# Predicted effects of sequence edits in a minibinder against a DUF1476 protein

Target, a DUF1476-containing protein from *Magnetospirillum* (possibly one domain of it): MNCIGKISEDRIAFDHERAFKIRTKGVKLLGLWAATKLGLEAEAADTYARALVTIDFEEAGDEDILRKLLADLEPLGIGRAELVDRLIACVEQASVQ

Starting binder, a 63-residue minibinder: QNEIKKAIQKAIDYVFENDDDDDDDDEELRSLIKSIISLAEKILAEGNPENYGMALAFLRKLQ

The site on the target is mostly helical. Its helices present greasy residues (A13, F20, V53, F57) among charged ones (D10, E17, K25, K28, R50, D56), and a short loop, E59 to G61, lies at one edge. The binder has three helices. In the starting model, helix 1 sets I12 and F16 on the target's hydrophobic patch and D13 and E17 against target R50. Helix 2 brings L29, R30 and I33 to target E17, H16 and F20. Helix 3 places A57, F58, K61 and L62 near the loop and F20. The structures and the outcomes reported here all come from computation; nothing has been measured in a laboratory.

Each mutant is compared with the incumbent, the best design up to that point.

## 1. A57S

The edit A57S, on helix 3, brings a predicted gain, and S57 is carried forward. The original alanine packs on target E59 and A60. The serine still touches both, adds F57, and its side chain hydrogen-bonds to the backbone of D56, F57 and E59. A likely reason is that a small hydroxyl can satisfy exposed backbone polarity that a methyl group cannot.

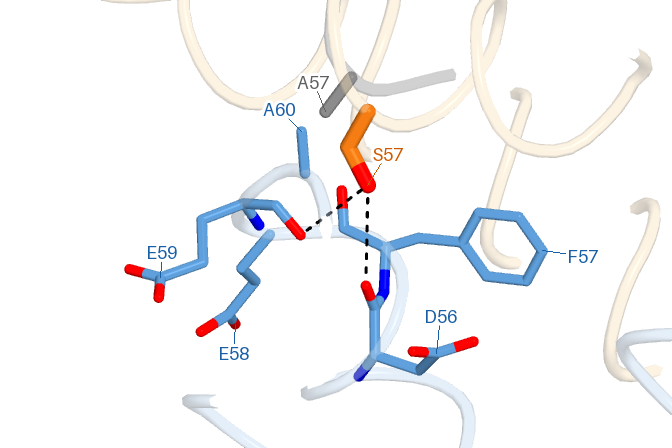
Close-up of A57S with target residues D56, F57, E58, E59 and A60; the old side chain is gray, the new one orange and the target blue. The close-ups each come from a single predicted structure, whose polar contacts are dashed; some don't hold up in repeat predictions, and the text doesn't count them.

## 2. E17D and I33P

This mutant pairs E17D on helix 1 with I33P on helix 2, and predicted affinity falls sharply. The incumbent stays. D17 forms a salt bridge with target R50, which E17 only grazes in the incumbent's model. P33 keeps contact with target E17 and F20 but loses H16, and neighboring L29 gives up its packing on the same E17 and F20. Proline tends to disrupt helices, which may explain the damage around helix 2, though the pair leaves the blame unassigned.

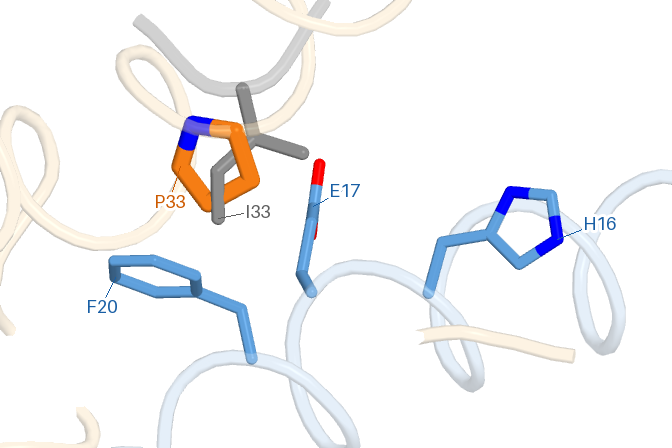
Close-up of I33P with target residues H16, E17 and F20.

## 3. R30K and S57W

R30K on helix 2 and S57W on helix 3 together are predicted to weaken binding by a large margin, so neither is kept. R30 packs on target A13 and E17 and forms a salt bridge with E17; K30 retains only packing on E17. S57 loses all its hydrogen bonds to the loop region when it becomes tryptophan, which touches A60 alone. The bulky indole is probably a poor replacement for a small polar group here, but the two effects cannot be separated.

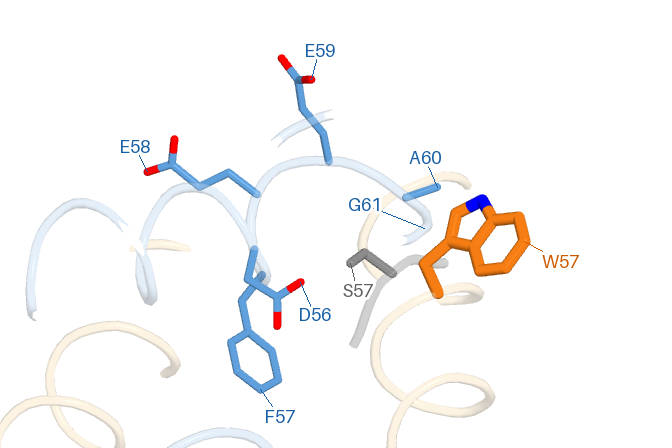
Close-up of S57W with target residues D56, F57, E58, E59, A60 and G61.

## 4. I12R and D24R

With I12R on helix 1 and D24R in the loop after it, the mutant shows a large predicted loss and is set aside. I12 packs on target V53 and F57, while D24 has no steady partner on the target. The model does not place either arginine reliably, so no new contacts can be read. The inference is that a positive charge is costly in the greasy pocket around I12, with any share due to D24R unknown.

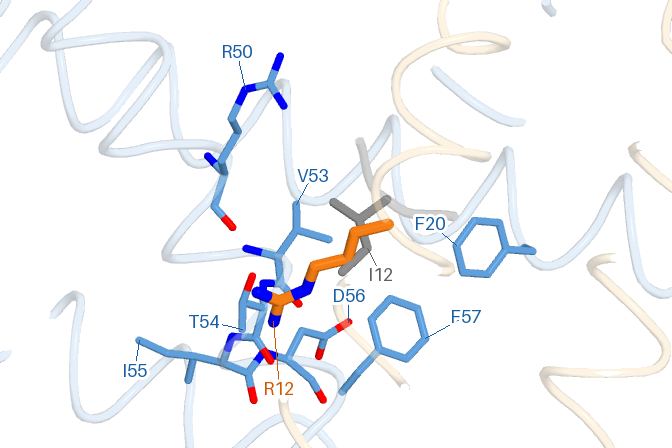
Close-up of I12R, laid onto the earlier design's pose, with target residues F20, R50, V53, T54, I55, D56 and F57.

## 5. D19N and I33T

D19N, in the loop after helix 1, and I33T, on helix 2, combine to give a much lower predicted affinity; the incumbent is unchanged. D19 bridges target K25 and K28, whereas the neutral N19 only brushes K28. I33 packs on H16, E17 and F20, but T33 reaches F20 alone. Lost charge pairing and lost greasy surface are both plausible causes, and nothing here separates them.

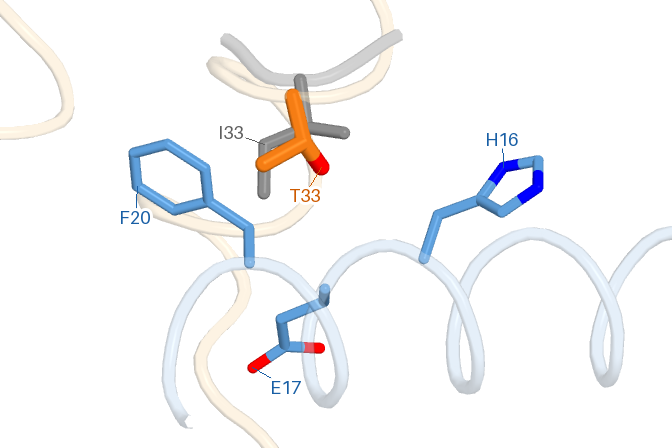
Close-up of I33T with target residues H16, E17 and F20.

## 6. D13E and L29G

Here D13E on helix 1 joins L29G at the start of helix 2. The predicted loss is large, and both edits are dropped. D13 forms a salt bridge with target R50 that the longer E13 does not reproduce. L29 packs on E17, F20 and K21; G29, with no side chain, makes only slight contact with E17. Binder K5 does gain a salt bridge with target E58, evidently too little to compensate. Either edit could be responsible.

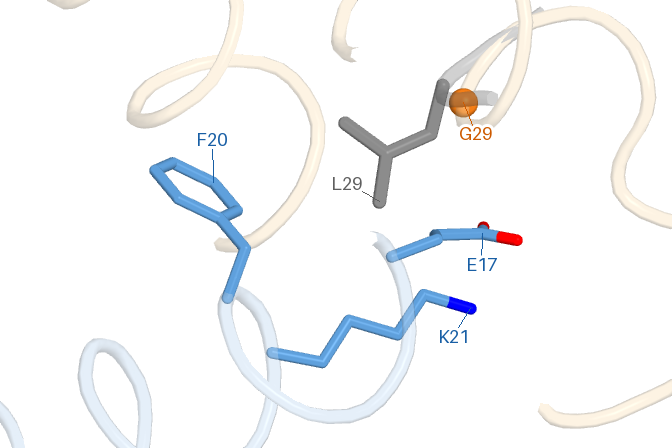
Close-up of L29G with target residues E17, F20 and K21.

## 7. L29V

Tested alone, L29V leaves predicted affinity essentially level, and leucine is retained. V29 still packs on target E17 but no longer on F20 or K21. Valine is smaller yet still hydrophobic, which may be enough at this position.

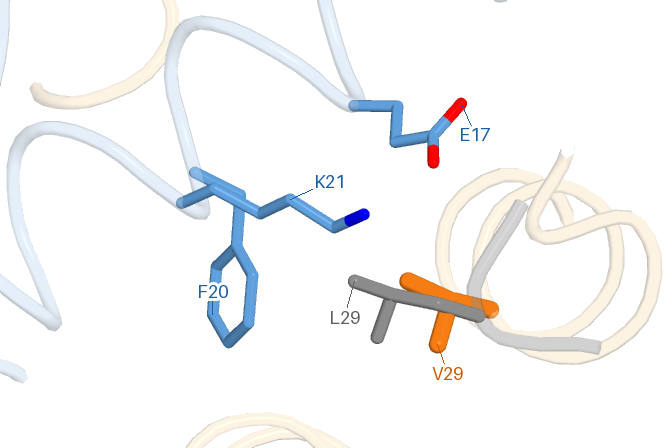
Close-up of L29V with target residues E17, F20 and K21.

## 8. F16W and D24T

F16W on helix 1, combined with D24T in the following loop, makes no clear predicted difference, so the incumbent remains. F16 packs on target K28, A49, R50 and V53. W16 covers the same four, reaches D46 as well and hydrogen-bonds to it. T24 merely grazes K21. One large aromatic ring seems able to stand in for another, and the extra hydrogen bond brings no visible benefit.

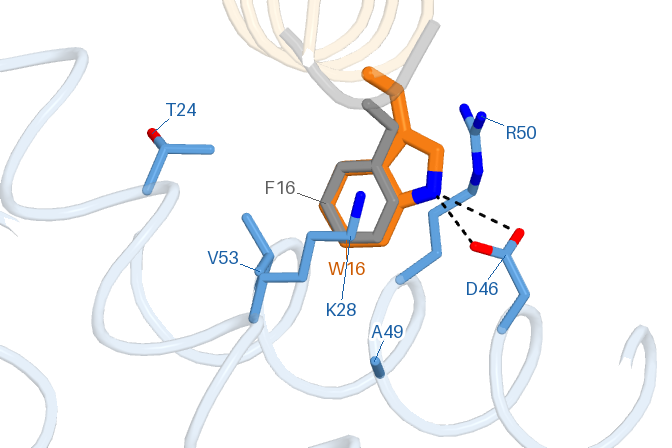
Close-up of F16W with target residues T24, K28, D46, A49, R50 and V53.

## 9. F16N and L29Q

The edits F16N, on helix 1, and L29Q, on helix 2, produce a large predicted loss together. Neither advances. They replace two hydrophobic side chains, one packing on K28, A49, R50 and V53 of the target, the other on E17, F20 and K21. The model gives no trustworthy position for the new residues. Swapping greasy surface for polar amides is the likely problem, without showing which site matters more.

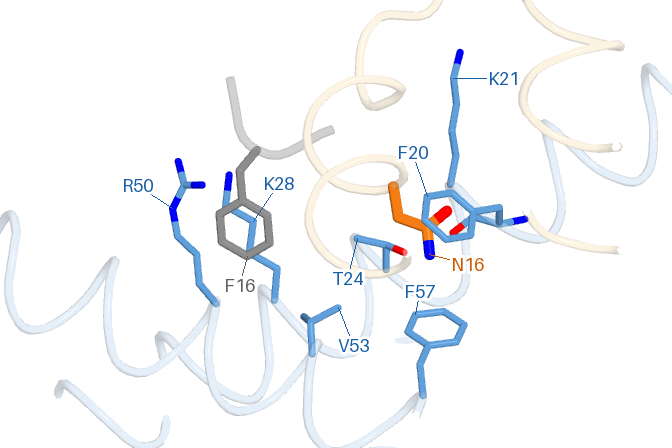
Close-up of F16N, laid onto the earlier design's pose, with target residues F20, K21, T24, K28, R50, V53 and F57.

## 10. I12E

I12E, a single edit on helix 1, is predicted to weaken binding severely; isoleucine stays. I12 packs on target V53 and F57, and the pose of E12 is too uncertain to interpret. Because nothing else changes, the loss belongs to this position. A negative charge is presumably a bad match for these hydrophobic neighbors.

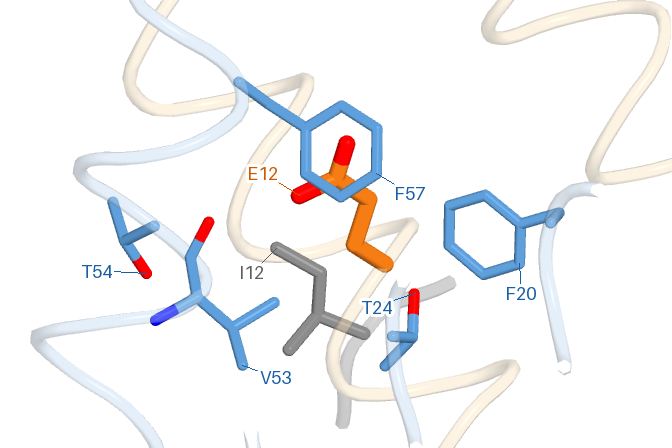
Close-up of I12E, laid onto the earlier design's pose, with target residues F20, T24, V53, T54 and F57.

## 11. D21H

Predicted affinity holds steady with D21H, in the acidic loop between helices 1 and 2, and the edit is not adopted. Neither the aspartate nor the histidine has a steady contact with the target, which fits the flat result.

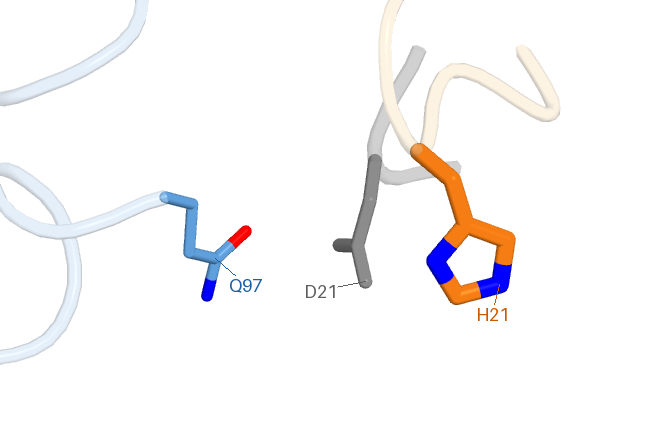
Close-up of D21H with target residue Q97.

## 12. D26N and L62T

D26N, in the loop before helix 2, and L62T, near the end of helix 3, are together predicted to strengthen binding. Both join S57 in the new incumbent. D26 sits against target E17, and N26 hydrogen-bonds to it instead, so one plausible benefit is the removal of a like-charge clash. T62 keeps L62's packing on H16 and F20 and adds A19. Elsewhere, binder K34 gains a salt bridge with target D10. The pair does not reveal which edit helps.

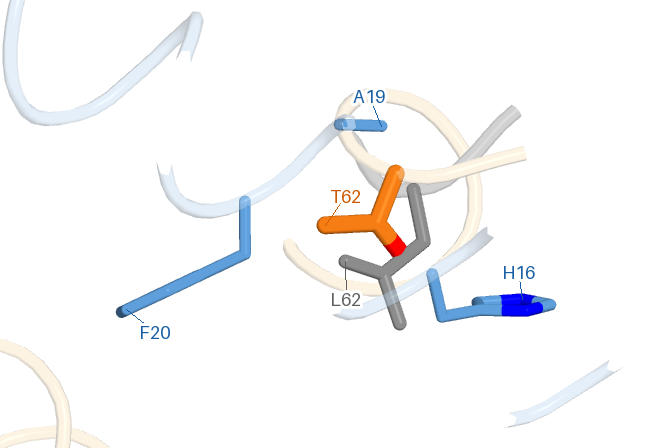
Close-up of L62T with target residues H16, A19 and F20.

## 13. G53P

At the start of helix 3, G53P yields no appreciable predicted change and is not carried forward. Both residues only skim target E58, E59 and A60. The model loses a backbone hydrogen bond between binder M54 and target E58, while S57 gains one to the backbone of F57. These shifts may offset each other.

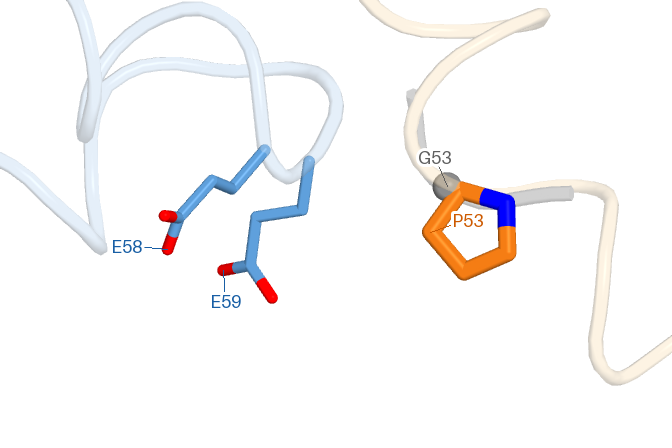
Close-up of G53P with target residues E58 and E59.

## 14. K5R

K5R, on helix 1, is predicted to be neutral, and lysine remains. K5 has no steady target contact; R5 forms a salt bridge with E58. One added charge pair at the rim appears to be worth little, perhaps because it stays exposed to water.

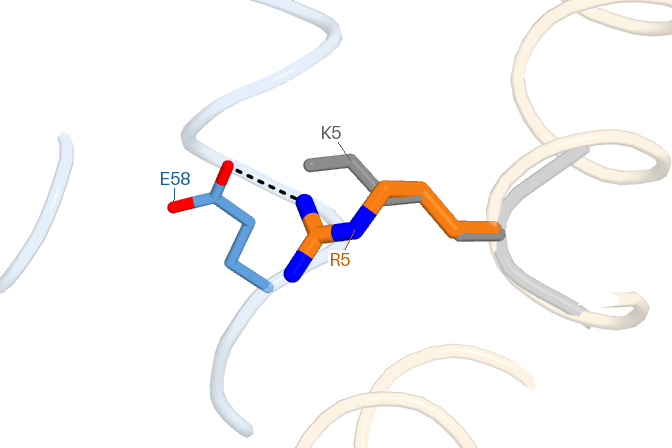
Close-up of K5R with target residue E58.

## 15. K34E

Reversing the charge on helix 2 with K34E leaves predicted affinity about where it was; the incumbent is kept. K34 pairs with target D10 and packs on A13, whereas E34 scarcely meets A13. Binder E17 also loses its salt bridge with R50, while the backbone of T62 gains a hydrogen bond to H16. The contacts alone do not explain why so much rearrangement costs so little.

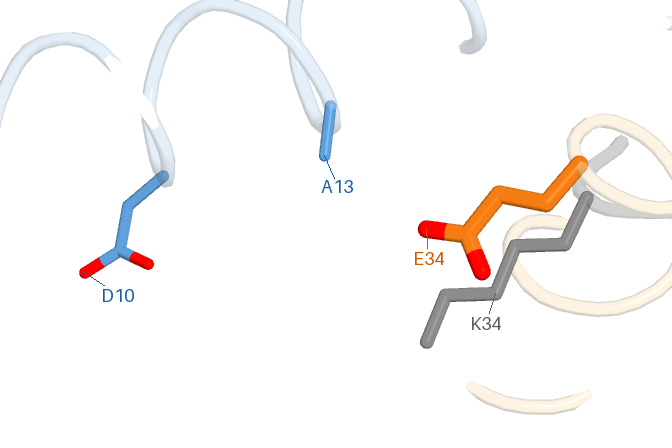
Close-up of K34E with target residues D10 and A13.

## 16. Q1P

Q1P, at the binder's first residue, has no discernible predicted effect and is not taken up. Neither side chain steadily touches the target, so little change is expected.

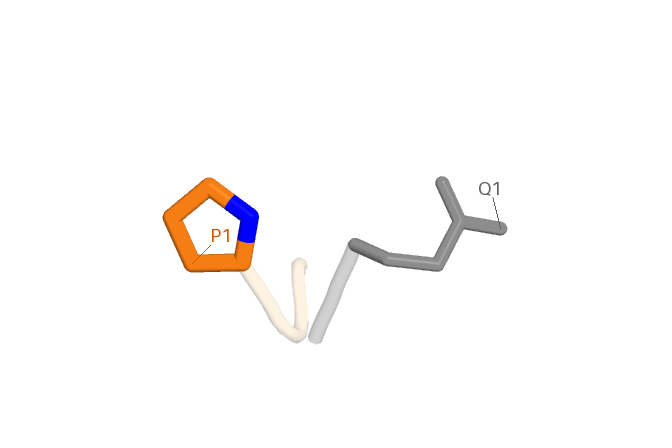
Close-up of Q1P, with no target residue near enough to be drawn.

## 17. K5R and I33V

K5R on helix 1 and I33V on helix 2 together match the incumbent in predicted affinity, and neither is retained. R5 again pairs with target E58. V33 packs on H16, E17 and F20 just as I33 does, suggesting that a slightly smaller greasy side chain suffices. K34 loses its contacts with D10 and A13 in this model, without a visible penalty.

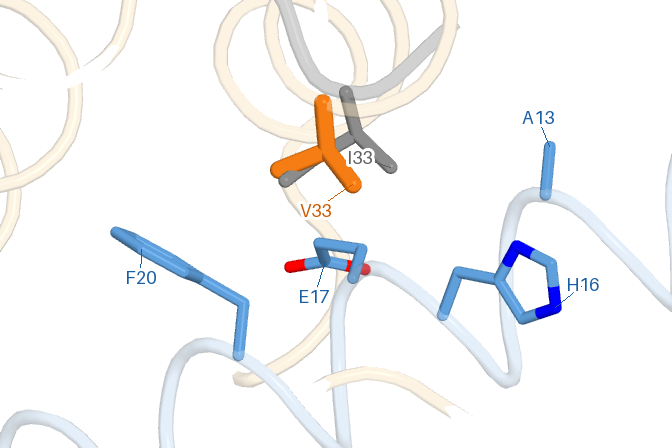
Close-up of I33V with target residues A13, H16, E17 and F20.

## 18. R60E

With R60E, on helix 3, predicted affinity is again unchanged, and arginine stays. R60 hardly meets target A60, while E60 packs on it and its side chain hydrogen-bonds to the backbone of G61. The new contacts bring no evident gain, possibly because this edge is open to water.

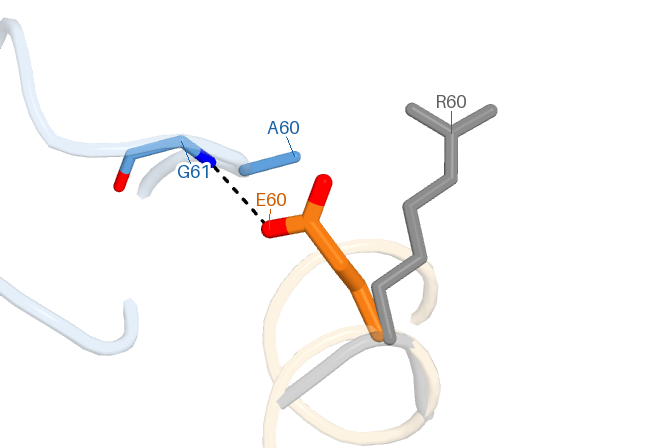
Close-up of R60E with target residues A60 and G61.

## 19. G53P and R60E

Combining G53P and R60E, both on helix 3, gives a predicted affinity on a par with the incumbent's, which is retained. P53 packs on target E59, and E60 repeats its contacts with A60 and G61. Against that, M54 loses its backbone hydrogen bond with E58, and E17 its salt bridge with R50. Gains and losses may simply balance.

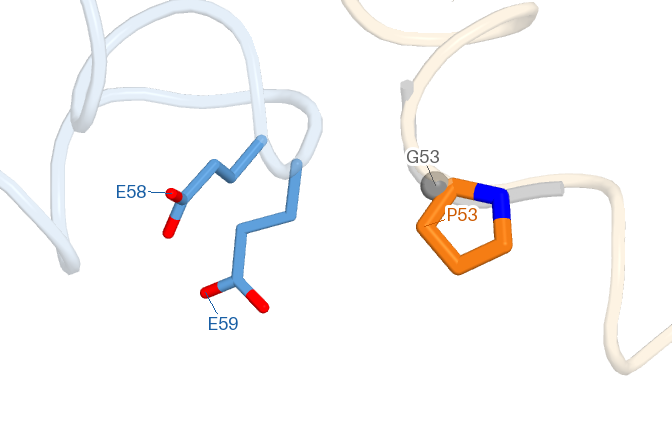
Close-up of G53P with target residues E58 and E59.

## Final design

The best design carries A57S, D26N and L62T, and its predicted affinity is higher than the starting binder's: QNEIKKAIQKAIDYVFENDDDDDDDNEELRSLIKSIISLAEKILAEGNPENYGMALSFLRKTQ

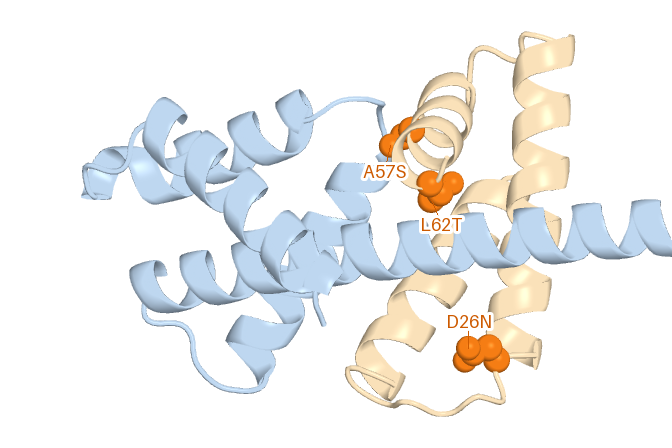
The whole final complex, with the target in pale blue, the binder in pale orange and the side chains that differ from the start as orange spheres.

## What this target wants from a binder

The predictions favor a hydrophobic core on helix 1. Position 12 has the clearest evidence: it faces target V53 and F57, and glutamate alone is enough for a large predicted loss. Position 16 favors a large aromatic, since tryptophan holds level, while asparagine appears only in a failing pair. On helix 2, positions 29 and 33 suit aliphatic side chains against E17 and F20. Valine is tolerated at both, whereas glycine, glutamine, proline and threonine there all occur in pairs with large predicted losses, so their individual costs are uncertain.

Charge should complement the target. Acids at 13 and 19 face R50 and the K25/K28 pair, and arginine at 30 faces E17; edits at these places coincide with losses but are never tested alone. Beside the E59 to G61 loop, position 57 favors a small hydroxyl that can reach the backbone, and tryptophan looks unwise. Asparagine at 26 and threonine at 62 are favored as a pair.

The predictions are indifferent to the edits tried at 1, 5, 21, 34, 53 and 60, even where new salt bridges or hydrogen bonds appear. The main things to avoid are charge in the pocket at 12 and, more tentatively, polar or helix-breaking residues on the greasy face of helix 2.